# A nanobody against an Smr domain, side chain by side chain

A tryptophan ends the chain of our target, an Smr domain-containing protein, placing a broad aromatic ring at a site it shares with an acidic helix and several nonpolar side chains. Every structure and outcome described here is computed, and none is measured.

Target sequence: MPGPKIKDDGSMVTLDLHGLRVDDAIEVTYDTLRLAQDRGRASLKVIHGSSTSGAGRRTIKSALYRLLDRGMLVGGHVHVMKQRSYFTLSLDLTASTDPTPIRLLDVW

Starting nanobody (VHH): EVQLVESGGGLVQPGGSLTLSCAASGFPVRLISMAWYRQAPGKKRELVAAISISGDTEYMDSVKGRFTISRDNAKNSVYLQMNSLRAEDTAVYYCARERPARDLALSWGQGTLVTVSS

Structure prediction before any mutation:
């Protein structure tokens, strides 16, 4: 089973969740968010797809949006920009930045 | 990163009950997959029970109907209710954070000893 795909340019982390089970997508999103914050990234882009209901079951999009809307994924101070197939989190910048790229094995 | 502390182990007679607790810090338990493992002397560590983010549970065959895993998000804790205990349940019990898609435990507690003896 393929894992997520991740890209880190030192400012934006992009996490592609296509093909994951919903629970795995939630967990890796949180791990990636925490590491992006710890390494001082400015933003996290989470690609989840556009479907909100597949075969009568929750999707990656619907599950993540439920968590975002309830403040269960990020605190209320974090700006969220929602798009059809992804969302972007504007992360708080700290005084320190760790240039070490975030890799798949760090979060998966 | 996530820190796990087990408690609730002890000596109990066959047929008795115990509740094991696992206090987590560093991550909210509502966003991670959690499990209980056990290791008896001279044996390999084995999965006892698991709970997914969505609340789906899984149990090894020998504990089904006797053990219940649960999660309390407000206390950031996971529990193992053990009923109808048998001598073969004697082991050190470990709380673990899992990545089920990779069949991996990412973090472990220090363990709590359960002894079932007359």

Numbering runs sequentially along each chain and follows no antibody scheme. The nanobody uses all three binding loops: CDR1 lies against the target's Tyr30 and Met72, CDR2 meets Asp23, and CDR3 reaches Glu27, Asp31 and that terminal Trp108. All substitutions are in the binder. Each mutant is built on the running best, initially the starting design, and compared with it.

## Arginine in place of Ser33, glycine in place of Ser54

What happens when one serine grows and another loses its side chain? The mutant is predicted to bind far worse. Ser33 in CDR1 only grazes target Glu27, while Ser54 in CDR2 hydrogen-bonds to target Asp23 through both backbone and side chain. No reliable pose emerges, so crowding by arginine and loss of the Ser54 hydroxyl both remain possible causes.

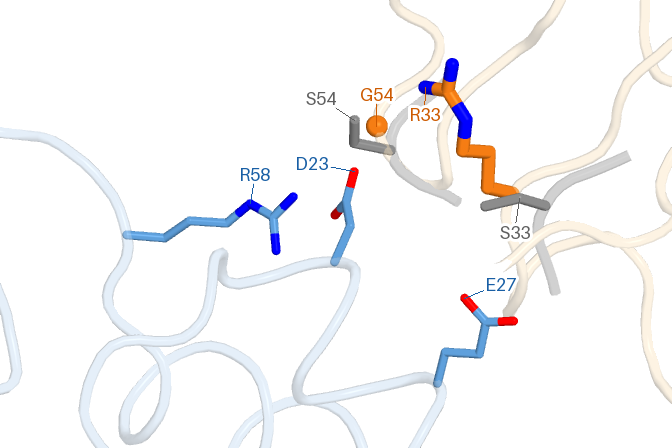
Glycine in place of Ser54 and arginine in place of Ser33, with old side chains gray, new ones orange, and target Asp23, Glu27 and Arg58 blue. In every panel, a dashed line is a polar contact in that particular model; the text counts only contacts that most of the models share.

## Histidine in place of Ile32, arginine in place of Ser54

How do these polar side chains fare beside the acidic helix? They underperform severely in silico. The substitutions remove CDR1's Ile32, which rests against target Glu27, and the hydroxyl that bonds to target Asp23. Arginine could pair with aspartate but may be too long here; the modelled complex is too uncertain to tell.

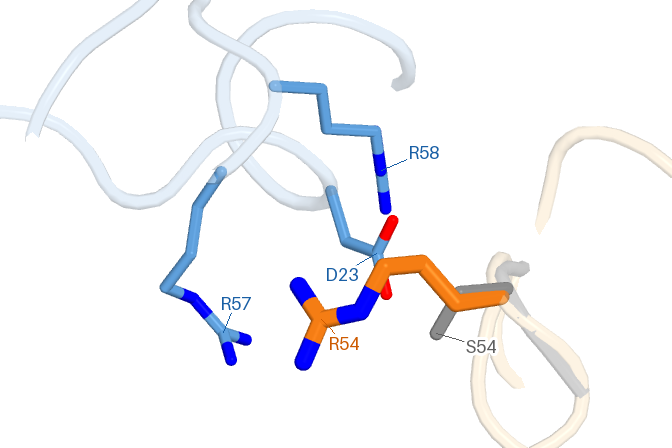
Arginine in place of Ser54, overlaid on the earlier pose near target Asp23, Arg57 and Arg58.

## Glutamine in place of Gly26, asparagine in place of Leu31

What do amides do in CDR1? This pair is predicted to destabilize the complex. In the running best, Gly26 makes a backbone hydrogen bond to target Arg34, and Leu31 nestles against target Tyr30 and Leu67. The mutant cannot be placed reliably, plausibly because asparagine suits that nonpolar patch poorly.

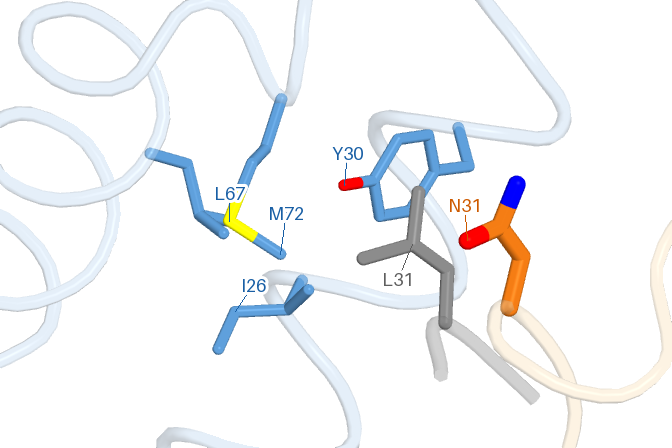
Asparagine in place of Leu31, among target Ile26, Tyr30, Leu67 and Met72.

## Isoleucine in place of Arg30, proline in place of Ile53

What if CDR1 sheds a charge while CDR2 stiffens? The mutant is predicted to bind far better and becomes the running best. Ile30 gives up arginine's hydrogen bond to the backbone of target Met72 but still lies against that residue. Pro53 covers target Asp23, Ile26 and Glu27, just as isoleucine does.

Elsewhere, binder Leu31 reaches target Ile26 and binder Ser33 hydrogen-bonds to target Glu27, which loses its salt bridge to binder Arg97. Proline's ring restricts the backbone and may hold the loop in a useful shape, though either substitution could supply the gain.

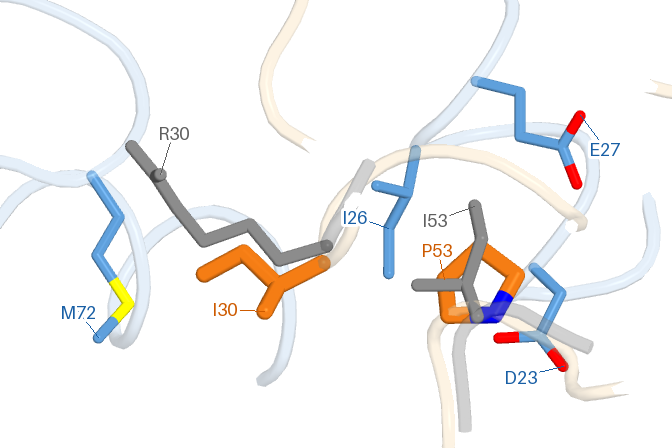
Proline in place of Ile53 and isoleucine in place of Arg30, with target Asp23, Ile26, Glu27 and Met72.

## Proline in place of Ile32, glycine in place of Ala101

And if CDR1 stiffens while CDR3 loosens? Predicted binding is much worse, with no dependable pose. Ile32 ordinarily touches target Glu27, and Ala101 touches target Trp108. Proline removes a backbone hydrogen-bond donor and glycine removes a methyl group, so either loop could lose its fit.

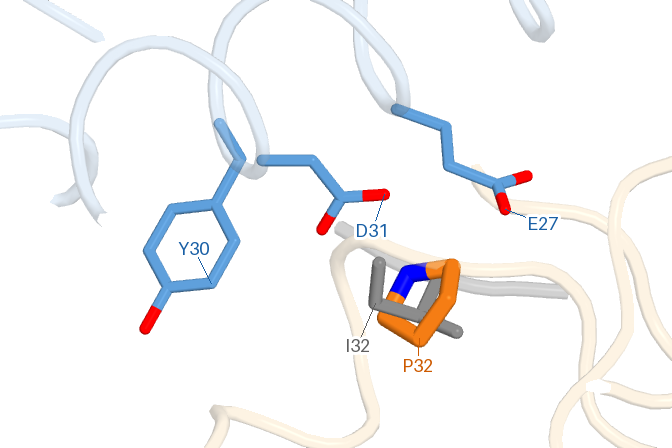
Proline in place of Ile32, near target Glu27, Tyr30 and Asp31.

## Arginine in place of both Ser33 and Ala101

How does an acidic site respond to extra positive charge? The mutant underperforms in silico. Arg33 keeps the backbone hydrogen bond to target Glu27 but loses serine's side-chain bond. Arg101 stays against target Trp108 and bonds to its backbone, yet binder Arg102 lets go of that tryptophan and binder Arg99 loses its bond to target Val107. Neither newcomer forms a salt bridge, and the new contacts seem to displace existing ones.

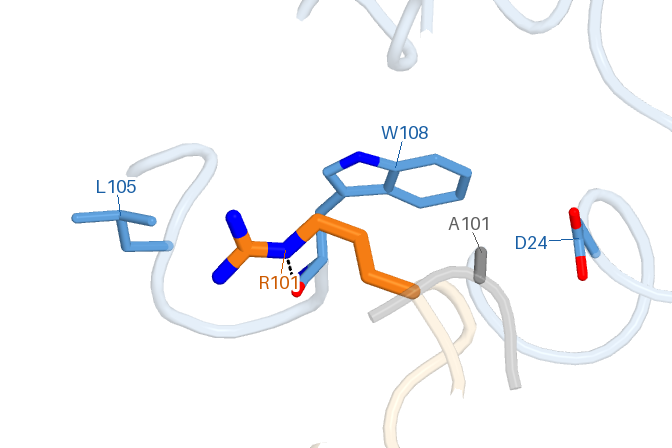
Arginine in place of Ala101, with target Asp24, Leu105 and Trp108.

## Valine in place of Ile32, isoleucine in place of Pro53

What follows from trimming position 32 and restoring the original residue at 53? The design is predicted to bind worse. Both positions keep their target partners, but binder Leu31 leaves target Ile26, and target Glu27 trades its hydrogen bonds with binder Ser33 for the salt bridge with binder Arg97. This reverses the shifts that accompany proline's arrival, suggesting that Pro53 helps position its neighbours.

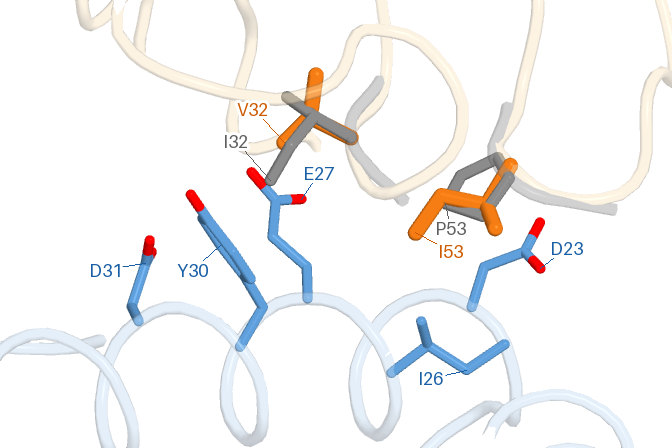
Isoleucine in place of Pro53 and valine in place of Ile32, facing target Asp23, Ile26 and Glu27.

## Valine in place of Ile30, alanine in place of Pro53

Does size matter at these nonpolar positions? The smaller pair is predicted to destabilize the complex greatly. Val30 still meets target Met72, but Ala53 touches only target Asp23, giving up Ile26 and Glu27. Reduced coverage of the helix and a looser loop are plausible reasons, although valine may contribute.

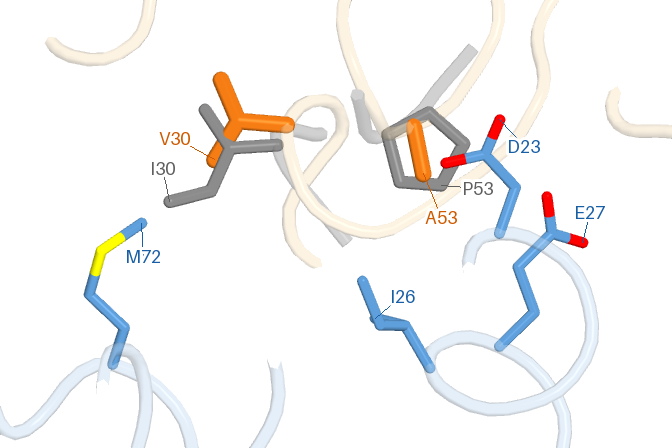
Alanine in place of Pro53 and valine in place of Ile30, with target Asp23, Ile26, Glu27 and Met72.

## Valine in place of Ile32, glutamate in place of Ser52

What if the trim at position 32 comes with an acid in CDR2? This mutant outperforms the running best in silico, and both substitutions carry forward. Val32 maintains the contact with target Glu27. Glu52 exchanges serine's hydrogen bond to target Asp23 for packing against it, and forms a salt bridge with target Arg21.

Target Glu27 also regains binder Arg97, while losing binder Pro53 and the side-chain bond from binder Ser33. The added salt bridges may outweigh the repulsion between Glu52 and the target's aspartate.

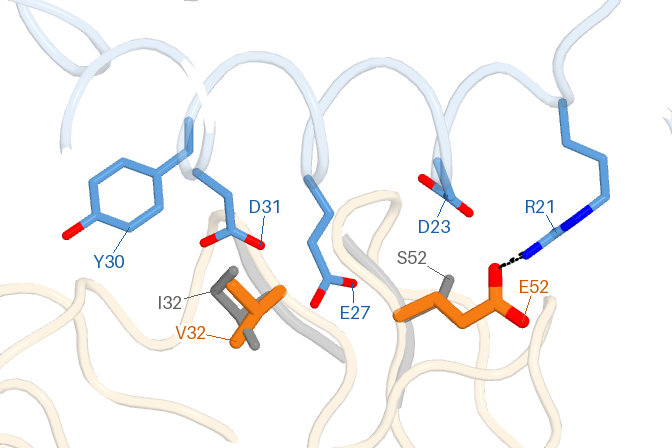
Glutamate in place of Ser52 and valine in place of Ile32, with target Arg21, Asp23 and Glu27.

## Valine in place of Phe27, histidine in place of Pro53

What comes of removing an aromatic ring from CDR1 and adding one to CDR2? The result is far worse predicted binding. Val27 retains target Tyr30, and His53 retains target Asp23 and Ile26, although binder Glu52 slips off Asp23. These modest contact changes do not explain so large a drop.

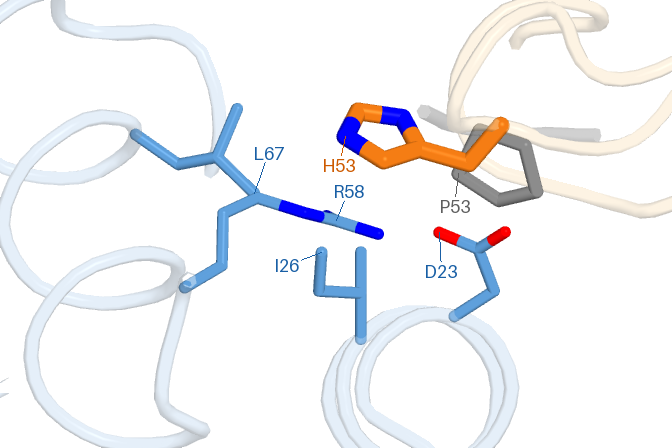
Histidine in place of Pro53, near target Asp23, Ile26, Arg58 and Leu67.

## Glycine in place of Arg99, leucine in place of Ala101

Can CDR3 trade charge for nonpolar bulk? The mutant underperforms heavily in silico and finds no trustworthy pose. In the running best, Arg99 forms salt bridges with target Glu27 and Asp31, bonds to the backbone of target Val107 and Trp108, and joins binder Ala101 against the tryptophan. Glycine offers no side chain for that work, and leucine may add crowding.

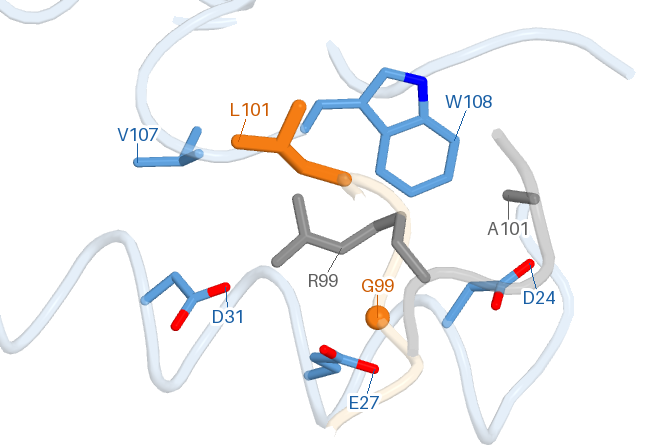
Glycine in place of Arg99 and leucine in place of Ala101, overlaid on the earlier pose with target Glu27, Asp31, Val107 and Trp108.

## Lysine in place of Leu31, tyrosine in place of Pro53

How do a charge and a large ring fare around target Ile26? They are predicted to destabilize the complex severely. Leu31 and Pro53 both touch that isoleucine, with Leu31 also against target Tyr30 and Leu67. Burying lysine there would be costly, and tyrosine may not fit, but the mutant's placement is unresolved.

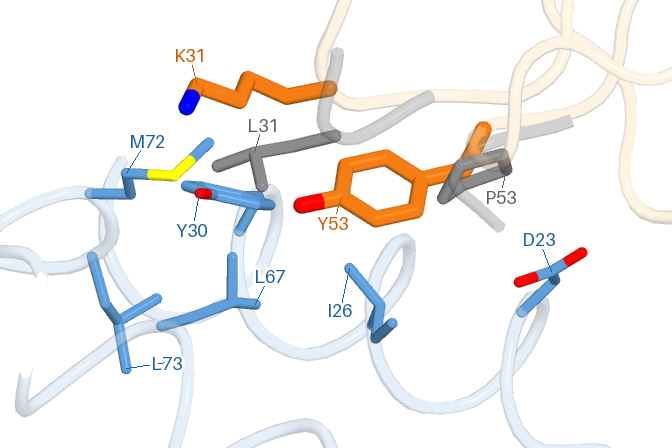
Lysine in place of Leu31 and tyrosine in place of Pro53, among target Asp23, Ile26, Tyr30 and Leu67.

## Alanine in place of Gly26, methionine in place of Pro53

What happens when the most flexible and most constrained residues are both replaced? The mutant is predicted to bind much worse. Gly26, by now hydrogen-bonded through its backbone to target Tyr30, gives way to an alanine that merely brushes target Tyr30 and Arg34. Met53 keeps proline's partners, but binder Phe27, Leu31 and Glu52 lose their packing against target Tyr30, Ile26 and Asp23, respectively. Such scattered losses suggest that the loops sit differently.

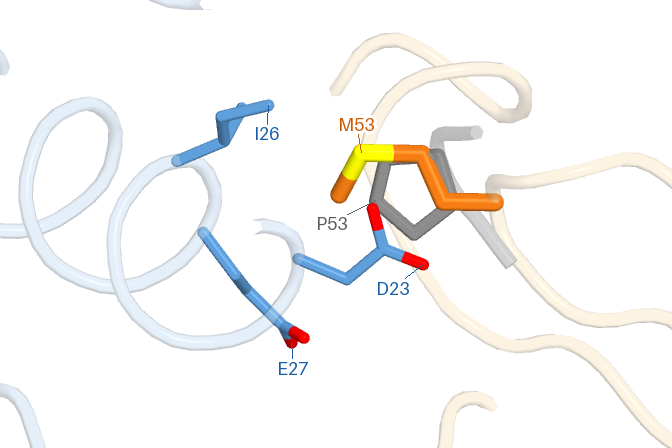
Methionine in place of Pro53, with target Asp23, Ile26 and Glu27.

## Glycine in place of Ser33, asparagine in place of Asp103

What is the effect of removing a hydroxyl and a negative charge? Predicted binding is essentially unchanged, and neither substitution is kept. Ser33 only skims target Glu27 in the running best, whereas Gly33 makes a backbone hydrogen bond to it. Position 103 in CDR3 has no lasting target contact either way, so there seems to be little to lose.

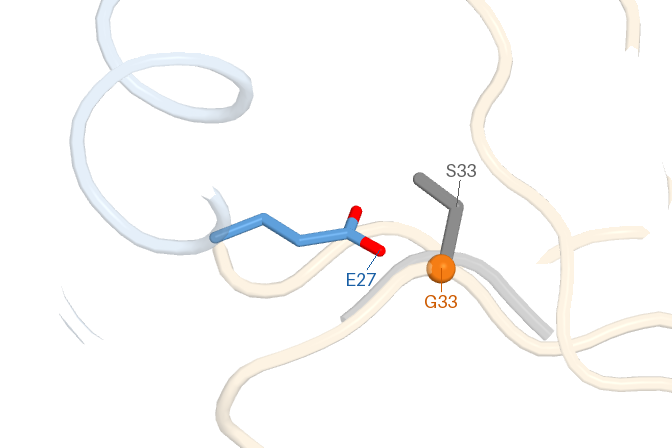
Glycine in place of Ser33, beside target Glu27.

## Tryptophan in place of Arg97, leucine in place of Arg99

Can large hydrophobic residues stand in for these CDR3 arginines? The mutant underperforms by a wide margin in silico, with no convincing pose. Both arginines pair with target Glu27 and Asp31, and their replacements would probably leave those acids without countercharges.

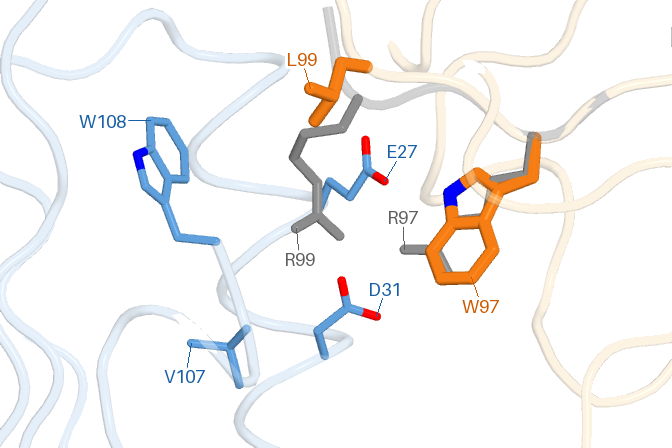
Leucine in place of Arg99 and tryptophan in place of Arg97, overlaid on the earlier pose with target Glu27, Asp31, Val107 and Trp108.

## Tyrosine in place of both Arg99 and Arg102

What about offering aromatic partners to target Trp108? This is predicted to destabilize the complex greatly, leaving its arrangement uncertain. Both arginines already lie against the tryptophan and hydrogen-bond to its backbone. Tyrosine can stack, but it lacks the charge that presumably suits the target's chain terminus and nearby acids.

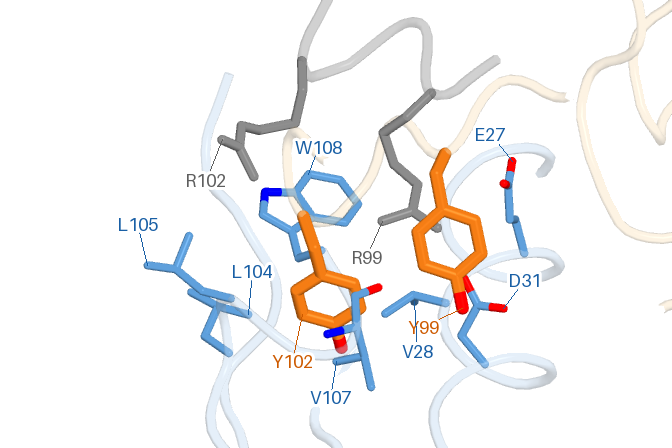
Tyrosine in place of Arg99 and Arg102, overlaid on the earlier pose with target Glu27, Asp31, Val107 and Trp108.

## Alanine in place of Leu31, arginine in place of Glu98

How does a shorter CDR1 side chain combine with a charge reversal in CDR3? The mutant is predicted to bind far worse and has no well-defined pose. Alanine probably cannot span target Ile26, Tyr30 and Leu67 as leucine does. Glu98 hardly meets target Glu27, but an arginine between binder Arg97 and Arg99 could disturb the loop.

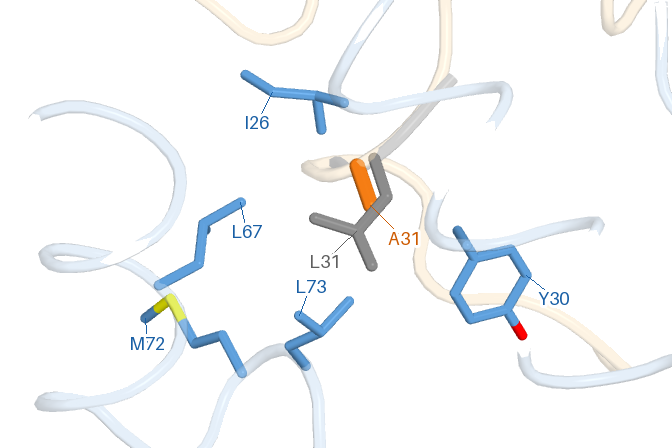
Alanine in place of Leu31, among target Ile26, Tyr30, Leu67, Met72 and Leu73.

## Tyrosine in place of Glu52, arginine in place of Pro100

What if CDR2 loses an acid while CDR3 gains a base? The mutant is predicted to bind better and becomes the running best. Tyr52 gives up the salt bridge to target Arg21 but rests against target Asp23 without glutamate's repulsion. Where Pro100 has no steady contact, Arg100 forms a salt bridge with that aspartate, despite lying near the positive Arg21.

Binder Ser33 regains its side-chain bond to target Glu27, while binder Gly26 and Arg99 lose hydrogen bonds to target Tyr30 and Trp108, respectively. Better charge matching around Asp23 may explain the gain, and both substitutions could share in it.

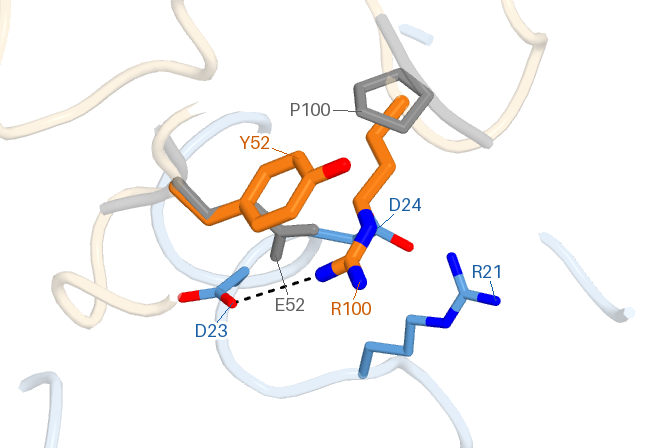
Tyrosine in place of Glu52 and arginine in place of Pro100, with target Arg21, Asp23 and Asp24.

## What this target wants from a binder

That last mutant is the overall best. It differs from the start at Ile30, Val32, Tyr52, Pro53 and Arg100, has a confidently modelled interface, and is predicted to bind far better than the starting nanobody.

Final sequence: EVQLVESGGGLVQPGGSLTLSCAASGFPVILVSMAWYRQAPGKKRELVAAIYPSGDTEYMDSVKGRFTISRDNAKNSVYLQMNSLRAEDTAVYYCARERRARDLALSWGQGTLVTVSS

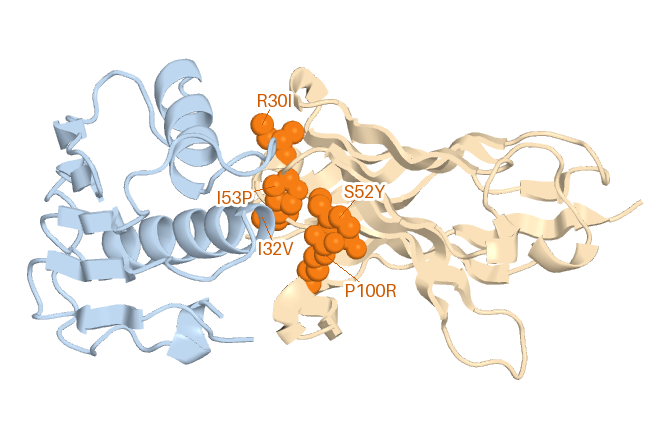
The whole final complex, with the target pale blue, the binder pale orange and side chains that differ from the start as orange spheres.

In CDR3, the predictions favor arginines with specific partners: Arg97 and Arg99 at target Glu27 and Asp31, Arg100 at target Asp23, and Arg102 beside a small Ala101 at target Trp108. In CDR1, they favor nonpolar side chains, with Leu31 in the target patch of Ile26, Tyr30, Leu67 and Leu73, Phe27 and Pro28 against target Tyr30, and Ile30 against target Met72. Valine or isoleucine serves at position 32, followed by a small residue at 33. In CDR2, they favor a rigid Pro53, flanked by Tyr52 and the hydrogen-bonding Ser54 at target Asp23.

The predictions argue against making Leu31 polar or small, replacing Pro53 or Ser54, removing the charge of Arg99, or adding arginine at position 33 simply because the site is acidic. Since every mutant pairs two substitutions, each of these single-position preferences remains an inference.